Antibody variants against a Starkeya DUF982 protein

A glutamate near the end of a helix, just ahead of a glycine-rich loop, marked one edge of the site on the target, a DUF982 domain-containing protein from Starkeya sp. ORNL1. The binder was an antibody Fv, numbered here sequentially along each chain. None of these antibodies was made or assayed, so every structure and outcome is a computed prediction.

Target sequence, possibly one domain of the protein: MAQIRMNPVMVCEDNGFMRTLADVEGAALFMLHQWPRRYRGTKLHIAAQLAALAAMEGSGVGTPEEFRDAFIEAAGEADILTSIEKRRVARISQQRAVKR

Starting heavy and light chains: VH: EVQLQESGPSLVKPSQTLSLTCSVTGDFLEIDLYSWIRKFPGNKLEYMGYILGTGSTVYHPSLKSRISITRDTSKNQYYLQLNSVTTEDTATYYCARSLGDYWGQGTSVTVSS VL: DIVLTQSPATLSVTPGDSVSLSCRASQSVGKYLHWYQQKSHESPRLLIKYASILESGIPSRFSGSGSGTDFTLSINSVETEDFGMYFCQQFKSIQFTFGGGTKLEIK

Folding the sequences together gives this model.
Amino acid sequence: MAQIRMNPVMVCEDNGFMRTLADVEGAALFMLHQWPRRYRGTKLHIAAQLAALAAMEGSGVGTPEEFRDAFIEAAGEADILTSIEKRRVARISQQRAVKR
Amino acid sequence: EVQLQESGPSLVKPSQTLSLTCSVTGDFLEIDLYSWIRKFPGNKLEYMGYILGTGSTVYHPSLKSRISITRDTSKNQYYLQLNSVTTEDTATYYCARSLGDYWGQGTSVTVSS
Amino acid sequence: DIVLTQSPATLSVTPGDSVSLSCRASQSVGKYLHWYQQKSHESPRLLIKYASILESGIPSRFSGSGSGTDFTLSINSVETEDFGMYFCQQFKSIQFTFGGGTKLEIK
Repeated sequence: MAQIRMNPVMVCEDNGFMRTLADVEGAALFMLHQWPRRYRGTKLHIAAQLAALAAMEGSGVGTPEEFRDAFIEAAGEADILTSIEKRRVARISQQRAVKR
Repeated sequence: EVQLQESGPSLVKPSQTLSLTCSVTGDFLEIDLYSWIRKFPGNKLEYMGYILGTGSTVYHPSLKSRISITRDTSKNQYYLQLNSVTTEDTATYYCARSLGDYWGQGTSVTVSS
Repeated sequence: DIVLTQSPATLSVTPGDSVSLSCRASQSVGKYLHWYQQKSHESPRLLIKYASILESGIPSRFSGSGSGTDFTLSINSVETEDFGMYFCQQFKSIQFTFGGGTKLEIK
């Protein structure tokens, strides 16, 4: 199956190194194997995993972009986003608030 | 091809624990979900809960105090435990996978004195 | 919990009729809704994914439509093998729920 690309997200690994996640499966496996234990099984962590399954099904309804958004929310809760990603999330939240 | 099969007792006494096994052919996918669903007399379905590849579980709120879903990936099995059963737990129990793509054949469980 | 209300509860038809089954959600589920068929003594079978996508192996007389809160399963020219129960199920929320079902029966 072809790799499902998404706009990259940079996260902090538990070893202190940065990792760039640019495909749905890679980010989903990160959620399985490298997620901080304290934040496993939260509503956001579960929601991001469901969004990954929807995106990987290939139906077109679940999109890589929807997964990326859900992943970023969960990663923000888990405090593993880089400073750059935190600023991007803040801009997106302001855009959504203005649109409403 | 993925196949699922439920196994366990067909008769359980009130106040006991119902324990069921779902056997899955092939390897567990790390990125998938594995569910338990039941059908009551009267043709009503209830999504009891599911377990994700991470081991995280989500349970129906009315069952949360007495349900447990677990897995053993080395055996390609996942399990349902339902504690303190009553006659209201009489149902056909199904295991399912991948948001309903795959279903077991179902196992009928009666809770009776 | 997102409540799914299916109507009618029972639908009596003659083979050859075309029918529509309704599923209404208490809040928006987008397109995150599946339809299942369950015949007597069988396991449920997935018919329609994501409100409108026909599952592989399902006859083309089945179709689904809707988004948000109002969903319809349509059967064009009901066949005798179509009688049984039909359920909708949402997975927008992490708490998955089923509708109460519609029984399709012969008139």

That glutamate, target Glu57, faced the light chain, while the heavy chain lay across target Leu29, Leu32, Ile46 and Leu53. Each variant was built on and compared with the baseline, the best design up to that point.

Variant 1. Light Lys92→Tyr, in CDR-L3, left the modelled interaction essentially unchanged. Neither the lysine nor the tyrosine made lasting contact with the target, which probably explains why trading a charge for a ring mattered so little. The baseline kept lysine.

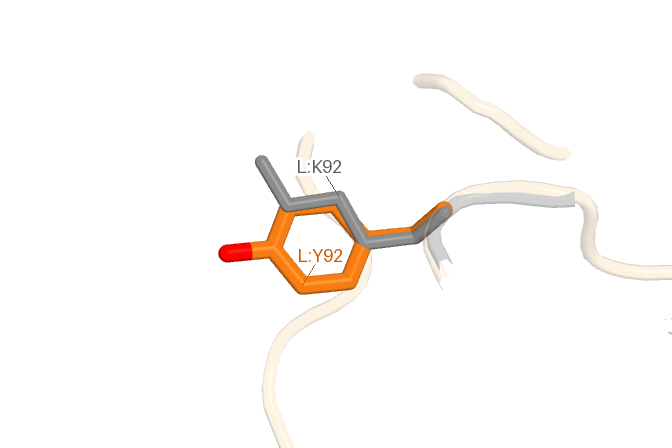
Light Lys92→Tyr, with no target residue near enough to draw; in the close-ups, old side chains are gray, new ones orange and target residues blue. Throughout, dashed lines are the polar contacts of just the one model drawn; the text counts only contacts that most of the models share.

Variant 2. With light Ile94→Trp, also in CDR-L3, the modelled interaction got weaker. The isoleucine had rested against target Lys43, Ile46, Ala47 and Leu50, a largely nonpolar stretch of helix. The tryptophan variant could not be placed reliably, so crowding by the larger ring remained only a plausible cause.

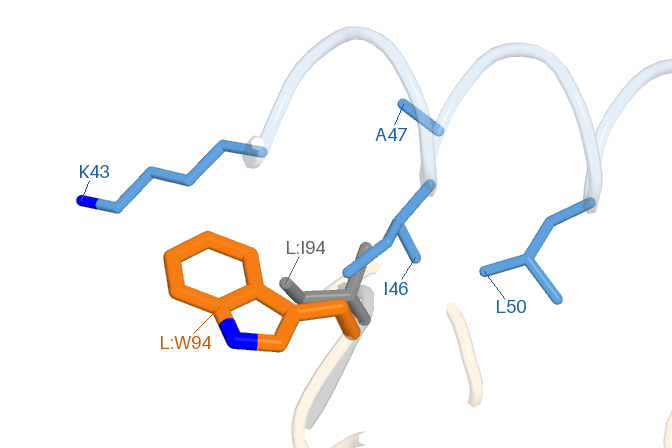
Light Ile94→Trp beside target Lys43, Ile46, Ala47 and Leu50.

Variant 3. Light Tyr50→Arg, in CDR-L2, made the predicted interaction much weaker. The tyrosine had lain against target Glu57, Ser59 and Val61, where the helix gives way to the loop. Arginine can pair with glutamate, but no dependable binding arrangement emerged, suggesting that a flexible, charged chain was a poor substitute for the ring.

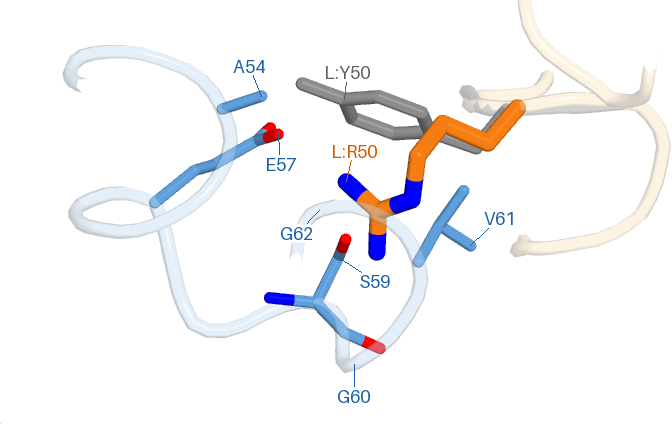
Light Tyr50→Arg, overlaid on the earlier design's pose, with target Ala54, Glu57, Ser59 and Val61.

Variant 4. The modelled interaction weakened with light Phe96→Leu, in CDR-L3. The phenylalanine had covered target Leu50. Leucine is also hydrophobic but smaller, and may have covered it less well, although the variant's position on the target was too uncertain to tell.

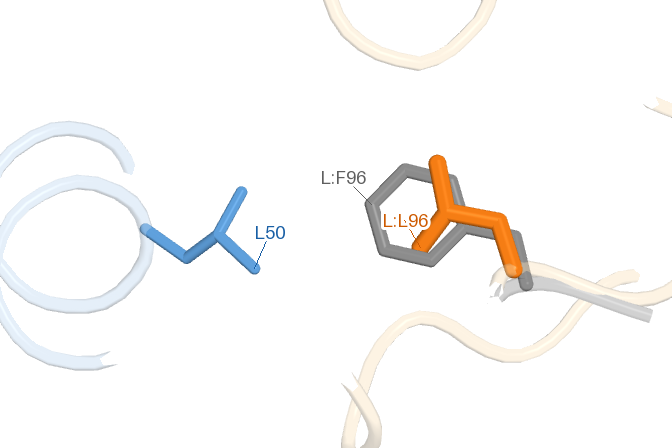
Light Phe96→Leu next to target Leu50.

Variant 5. Heavy Tyr50→Leu, in CDR-H2, together with light Ile94→Tyr gave a far weaker modelled interaction. Heavy Tyr50 had only grazed target Ile46 and Leu50, which light Ile94 also contacted, so both swaps altered the cover of the same hydrophobic patch. The model found no convincing placement, and the loss could not be assigned to either swap.

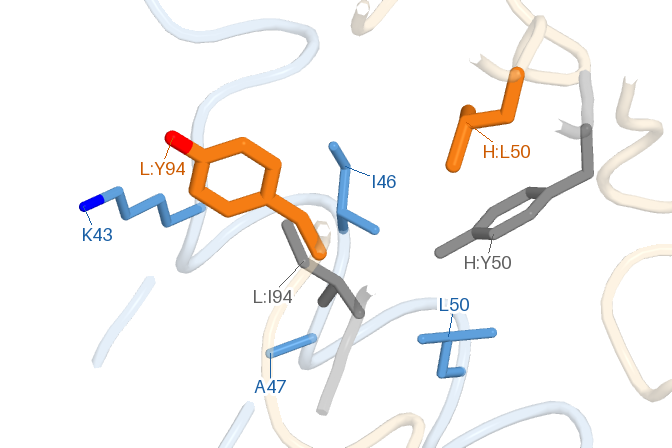
Heavy Tyr50→Leu and light Ile94→Tyr around target Lys43, Ile46, Ala47 and Leu50.

Variant 6. After light Lys31→Gly, in CDR-L1, the modelled interaction got stronger. Both residues merely brushed target Val61, so the contacts did not explain the gain. Removing a long, charged side chain beside a nonpolar one may have helped, as may the backbone freedom of glycine. Light Gly31 entered the baseline.

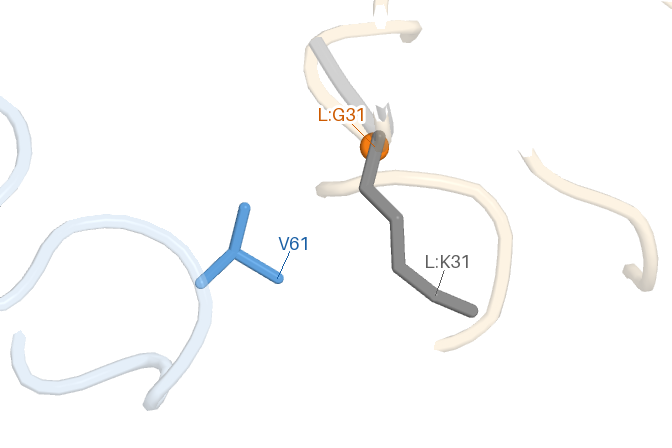
Light Lys31→Gly near target Val61.

Variant 7. Heavy Ser56→Thr, in CDR-H2, weakened the predicted interaction. Threonine kept the serine's contact with target Ile46 and also reached target Gly41, but neighboring heavy Thr54 lost its contact with target His45. The extra methyl group may have shifted the loop slightly, at a cost the new contact did not repay.

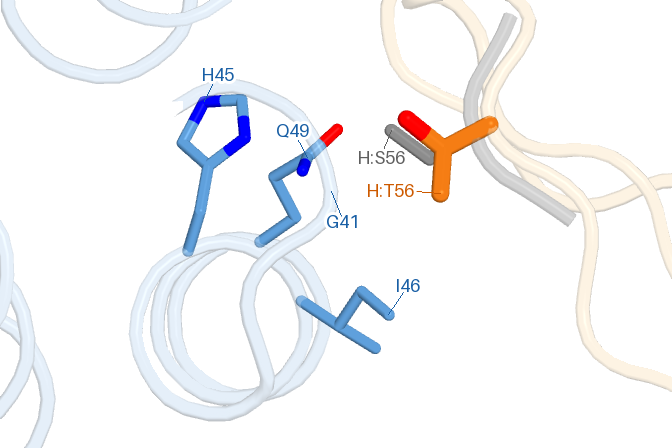
Heavy Ser56→Thr with target Gly41, His45, Ile46 and Gln49.

Variant 8. Light Tyr50→Thr left the modelled interaction much weaker, and the antibody's placement became uncertain. Threonine retained a hydroxyl but was probably too short to span target Glu57, Ser59 and Val61 as tyrosine had. Together with the arginine result, this pointed to a need for the broad aromatic face.

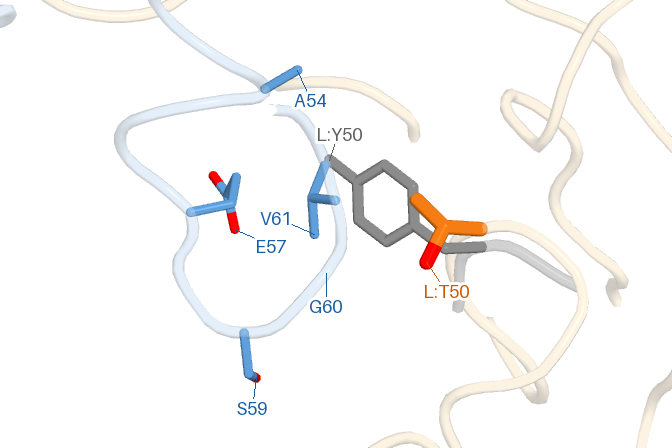
Light Tyr50→Thr with target Ala54, Glu57, Ser59 and Val61.

Variant 9. A weaker modelled interaction followed light Tyr32→Gly, in CDR-L1. The tyrosine had leaned on target Val61 and formed a hydrogen bond with target Glu66. Glycine did neither, and light Tyr50 also lost its contact with target Ser59. The two tyrosines seemed to hold this edge of the site together.

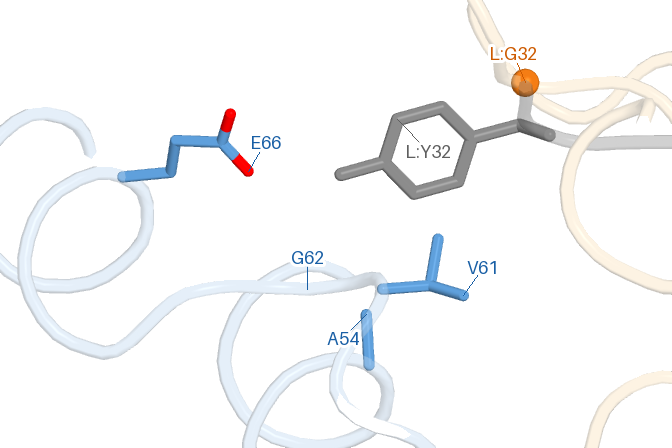
Light Tyr32→Gly with target Ala54, Val61, Gly62 and Glu66.

Variant 10. Heavy Tyr50→Val, this time the only swap at the interface or elsewhere, made the modelled interaction far weaker, with no trustworthy binding geometry. The tyrosine's glancing contacts with target Ile46 and Leu50 hardly accounted for so large a loss. Its ring may instead have supported nearby binder side chains, a role that the leucine of variant 5 might also have failed to fill.

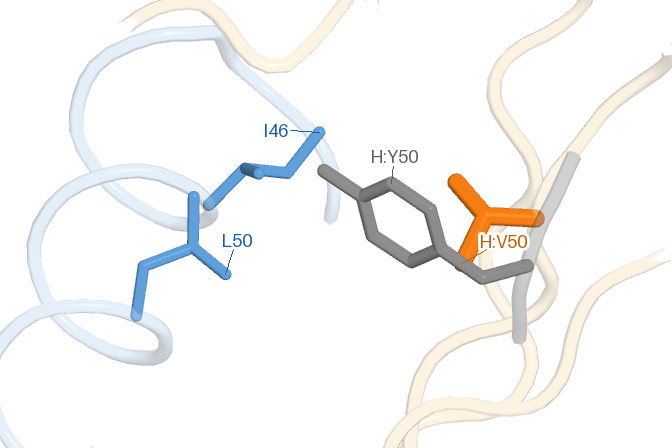
Heavy Tyr50→Val beside target Ile46 and Leu50.

Variant 11. Heavy Gly100→Asn, in CDR-H3, strengthened the modelled interaction. Neither residue touched the target consistently, so any benefit was presumably indirect. Asparagine tolerates some of the unusual backbone angles open to glycine while being less flexible, and it may have steadied this short loop. Heavy Asn100 was carried forward.

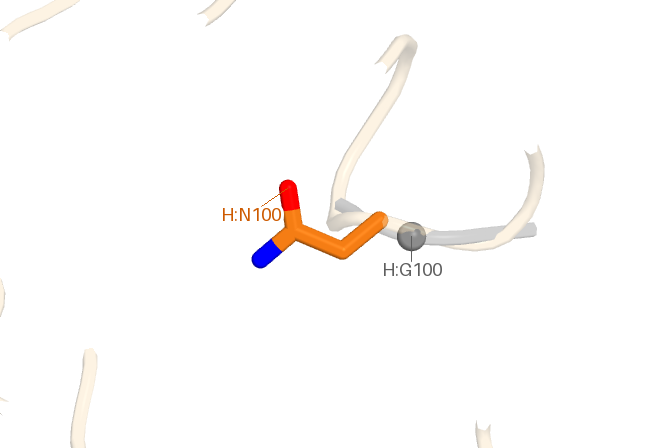
Heavy Gly100→Asn, with no target residue within drawing range.

Variant 12. The predicted interaction became much weaker with heavy Leu52→Ser, in CDR-H2. Leucine had nestled against target Ile46 and Gln49, whereas serine only skimmed Gln49, and heavy Thr54 lost both its packing and its hydrogen bond to that glutamine. Elsewhere, heavy Tyr50 settled onto target Ile46, heavy Ser56 hydrogen-bonded to the backbone of target Gly41, and light Lys49 pressed against target Glu57. Heavy Asp101 also no longer sat near that like-charged glutamate. These changes apparently could not make up for the missing hydrophobic bulk.

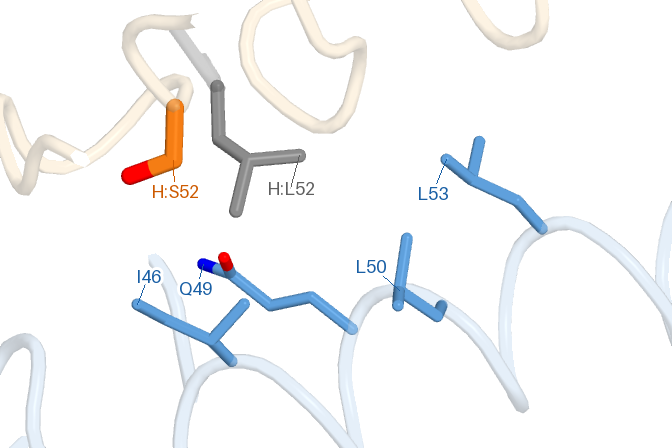
Heavy Leu52→Ser with target Ile46, Gln49, Leu50 and Leu53.

Variant 13. Heavy Thr54→Ser, in CDR-H2, made no real difference to the modelled interaction. Serine kept the hydrogen bond to target Gln49 but gave up the threonine's packing against target Leu32, His45 and Gln49. That packing therefore seemed to contribute little. Threonine stayed in the baseline.

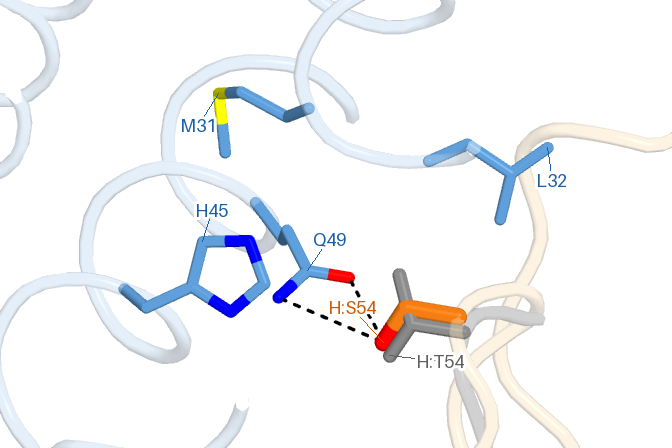
Heavy Thr54→Ser with target Met31, Leu32, His45 and Gln49.

Variant 14. Pairing heavy Glu30→Ser with heavy Leu33→Phe, both in CDR-H1, produced a weaker modelled interaction. The glutamate had touched target Leu32 and hydrogen-bonded to target His33, while serine only brushed target Leu29 and Leu32. Phenylalanine kept the leucine's contact with target Leu53 and added target Leu50. Heavy Ile31 lost target Leu29, and heavy Asp101 was no longer close to target Glu57. The broken hydrogen bond and a crowding ring were both possible causes, and neither was isolated.

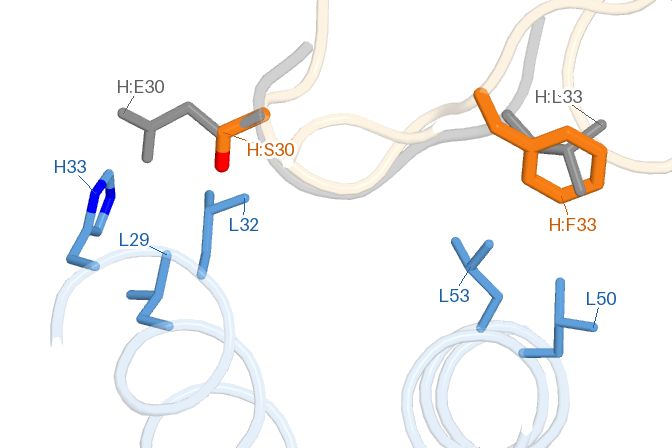
Heavy Glu30→Ser and Leu33→Phe with target Leu29, Leu32, His33, Leu50 and Leu53.

Variant 15. With heavy Thr54→Leu and light Ile53→Val, the modelled interaction got weaker. The leucine retained only the contact with target Leu32 and had no hydroxyl to offer target Gln49. In CDR-L2, the shorter valine scarcely reached target Ser59, on which isoleucine had rested. Light Lys49 gained packing against target Glu57, but either swap could have outweighed that.

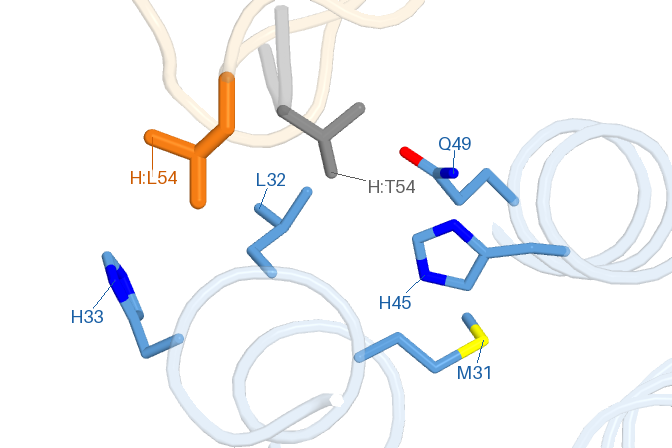
Heavy Thr54→Leu with target Met31, Leu32, His33, His45 and Gln49.

Variant 16. Heavy Thr54→Ile combined with light Lys49→Tyr gave a much weaker predicted interaction and no reliable placement. The threonine had hydrogen-bonded to target Gln49, and the lysine, a framework residue, had formed a salt bridge with target Glu57. Isoleucine has no polar side-chain group and tyrosine no positive charge, so each swap removed a polar partner, though their shares of the loss were unknown.

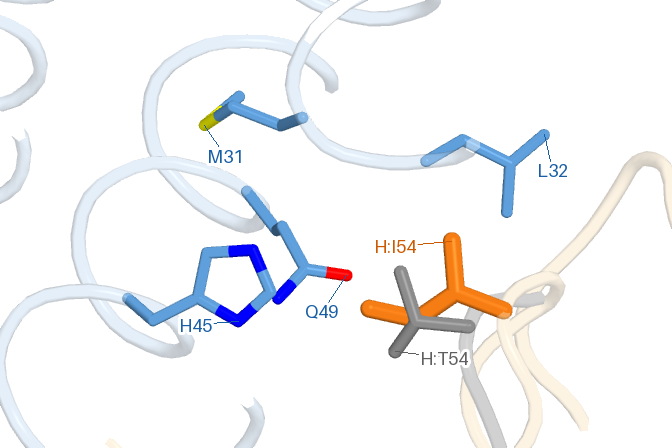
Heavy Thr54→Ile, overlaid on the earlier design's pose, with target Met31, Leu32, His45 and Gln49.

Variant 17. Heavy Leu29→Lys, in CDR-H1, together with heavy Thr54→Asp made the modelled interaction stronger. Heavy position 29 had no lasting target contact before or after. Aspartate kept only the contact with target Leu32, so the hydrogen bond to target Gln49 was evidently dispensable here. Meanwhile heavy Glu30 gained packing on target Leu29, heavy Ile31 on target Glu25, and heavy Tyr50 on target Leu50. The heavy loops may have settled more closely, or the aspartate may have been drawn toward target Arg40, although no salt bridge appeared. Neither swap could be credited alone, and both joined the baseline.

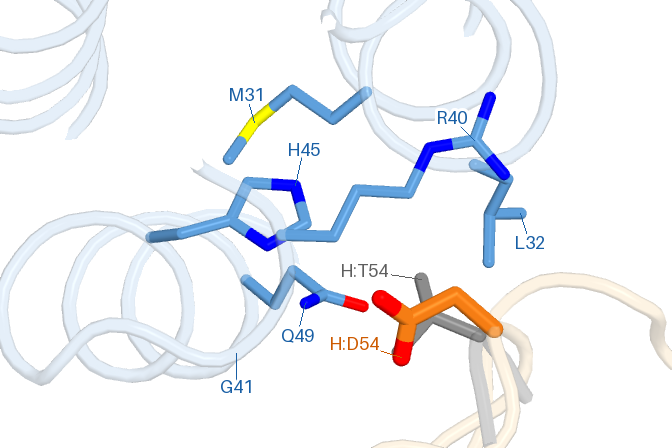
Heavy Thr54→Asp with target Leu32, Arg40, His45 and Gln49.

Variant 18. The modelled interaction weakened with heavy Leu33→Val and heavy Asp54→Phe. Valine only grazed target Leu50 and Leu53, losing the leucine's firm contact with the latter. Phenylalanine reached target His45 and Gln49 as well as Leu32, but heavy Ile31 lost target Glu25 and heavy Tyr50 lost target Leu50. The shorter side chain, the larger ring or both may have unsettled the fit.

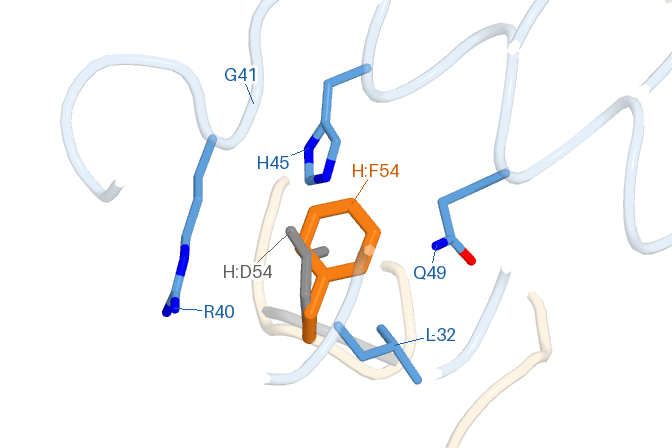
Heavy Asp54→Phe with target Leu32, Arg40, His45 and Gln49.

The best design was variant 17, carrying light Lys31→Gly and heavy Leu29→Lys, Thr54→Asp and Gly100→Asn. Its interface was modelled with confidence, and its predicted interaction was far stronger than that of the starting antibody.

Final heavy and light chains: VH: EVQLQESGPSLVKPSQTLSLTCSVTGDFKEIDLYSWIRKFPGNKLEYMGYILGDGSTVYHPSLKSRISITRDTSKNQYYLQLNSVTTEDTATYYCARSLNDYWGQGTSVTVSS VL: DIVLTQSPATLSVTPGDSVSLSCRASQSVGGYLHWYQQKSHESPRLLIKYASILESGIPSRFSGSGSGTDFTLSINSVETEDFGMYFCQQFKSIQFTFGGGTKLEIK

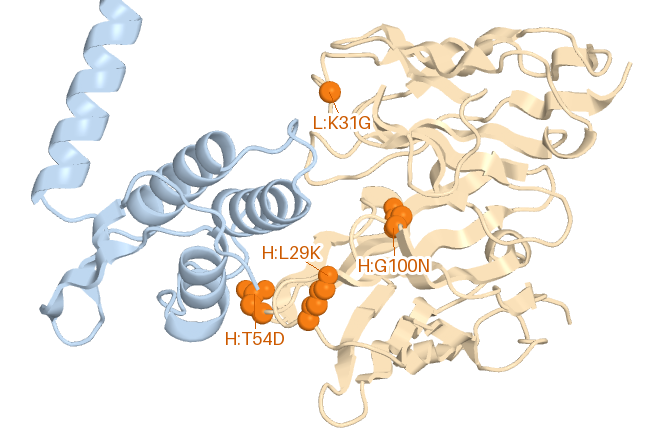
The final complex, with the target in pale blue, the binder in pale orange and the side chains changed from the start as orange spheres.

The predictions favored keeping a closely fitted hydrophobic cover over target Ile46 and Leu50: heavy Leu52 and light Ile94 as medium-sized aliphatic residues, with rings at heavy Tyr50 and light Phe96. At the other edge they favored light Tyr50 across target Glu57, Ser59 and Val61, and light Tyr32 hydrogen-bonded to target Glu66. Heavy Ile31 spanned target Ala28, Leu29, Leu53 and Met56 but was never varied. The case for heavy Glu30 at target His33, heavy Leu33 at target Leu53, and light Lys49 and Ile53 rested only on paired swaps, and the lysine's salt bridge was absent from the final interface.

The models also preferred serine at heavy 56 and a small polar residue at heavy 54, where every variant with a larger hydrophobic side chain did worse, though always alongside a second swap. They argued against replacing the interface aromatics or shrinking heavy Leu52, and against putting a large ring at light 94. The predicted gains came at the margins of the site or just outside it, with light Gly31, heavy Asn100 and the heavy Lys29 and Asp54 pair, while the hydrophobic center was left intact.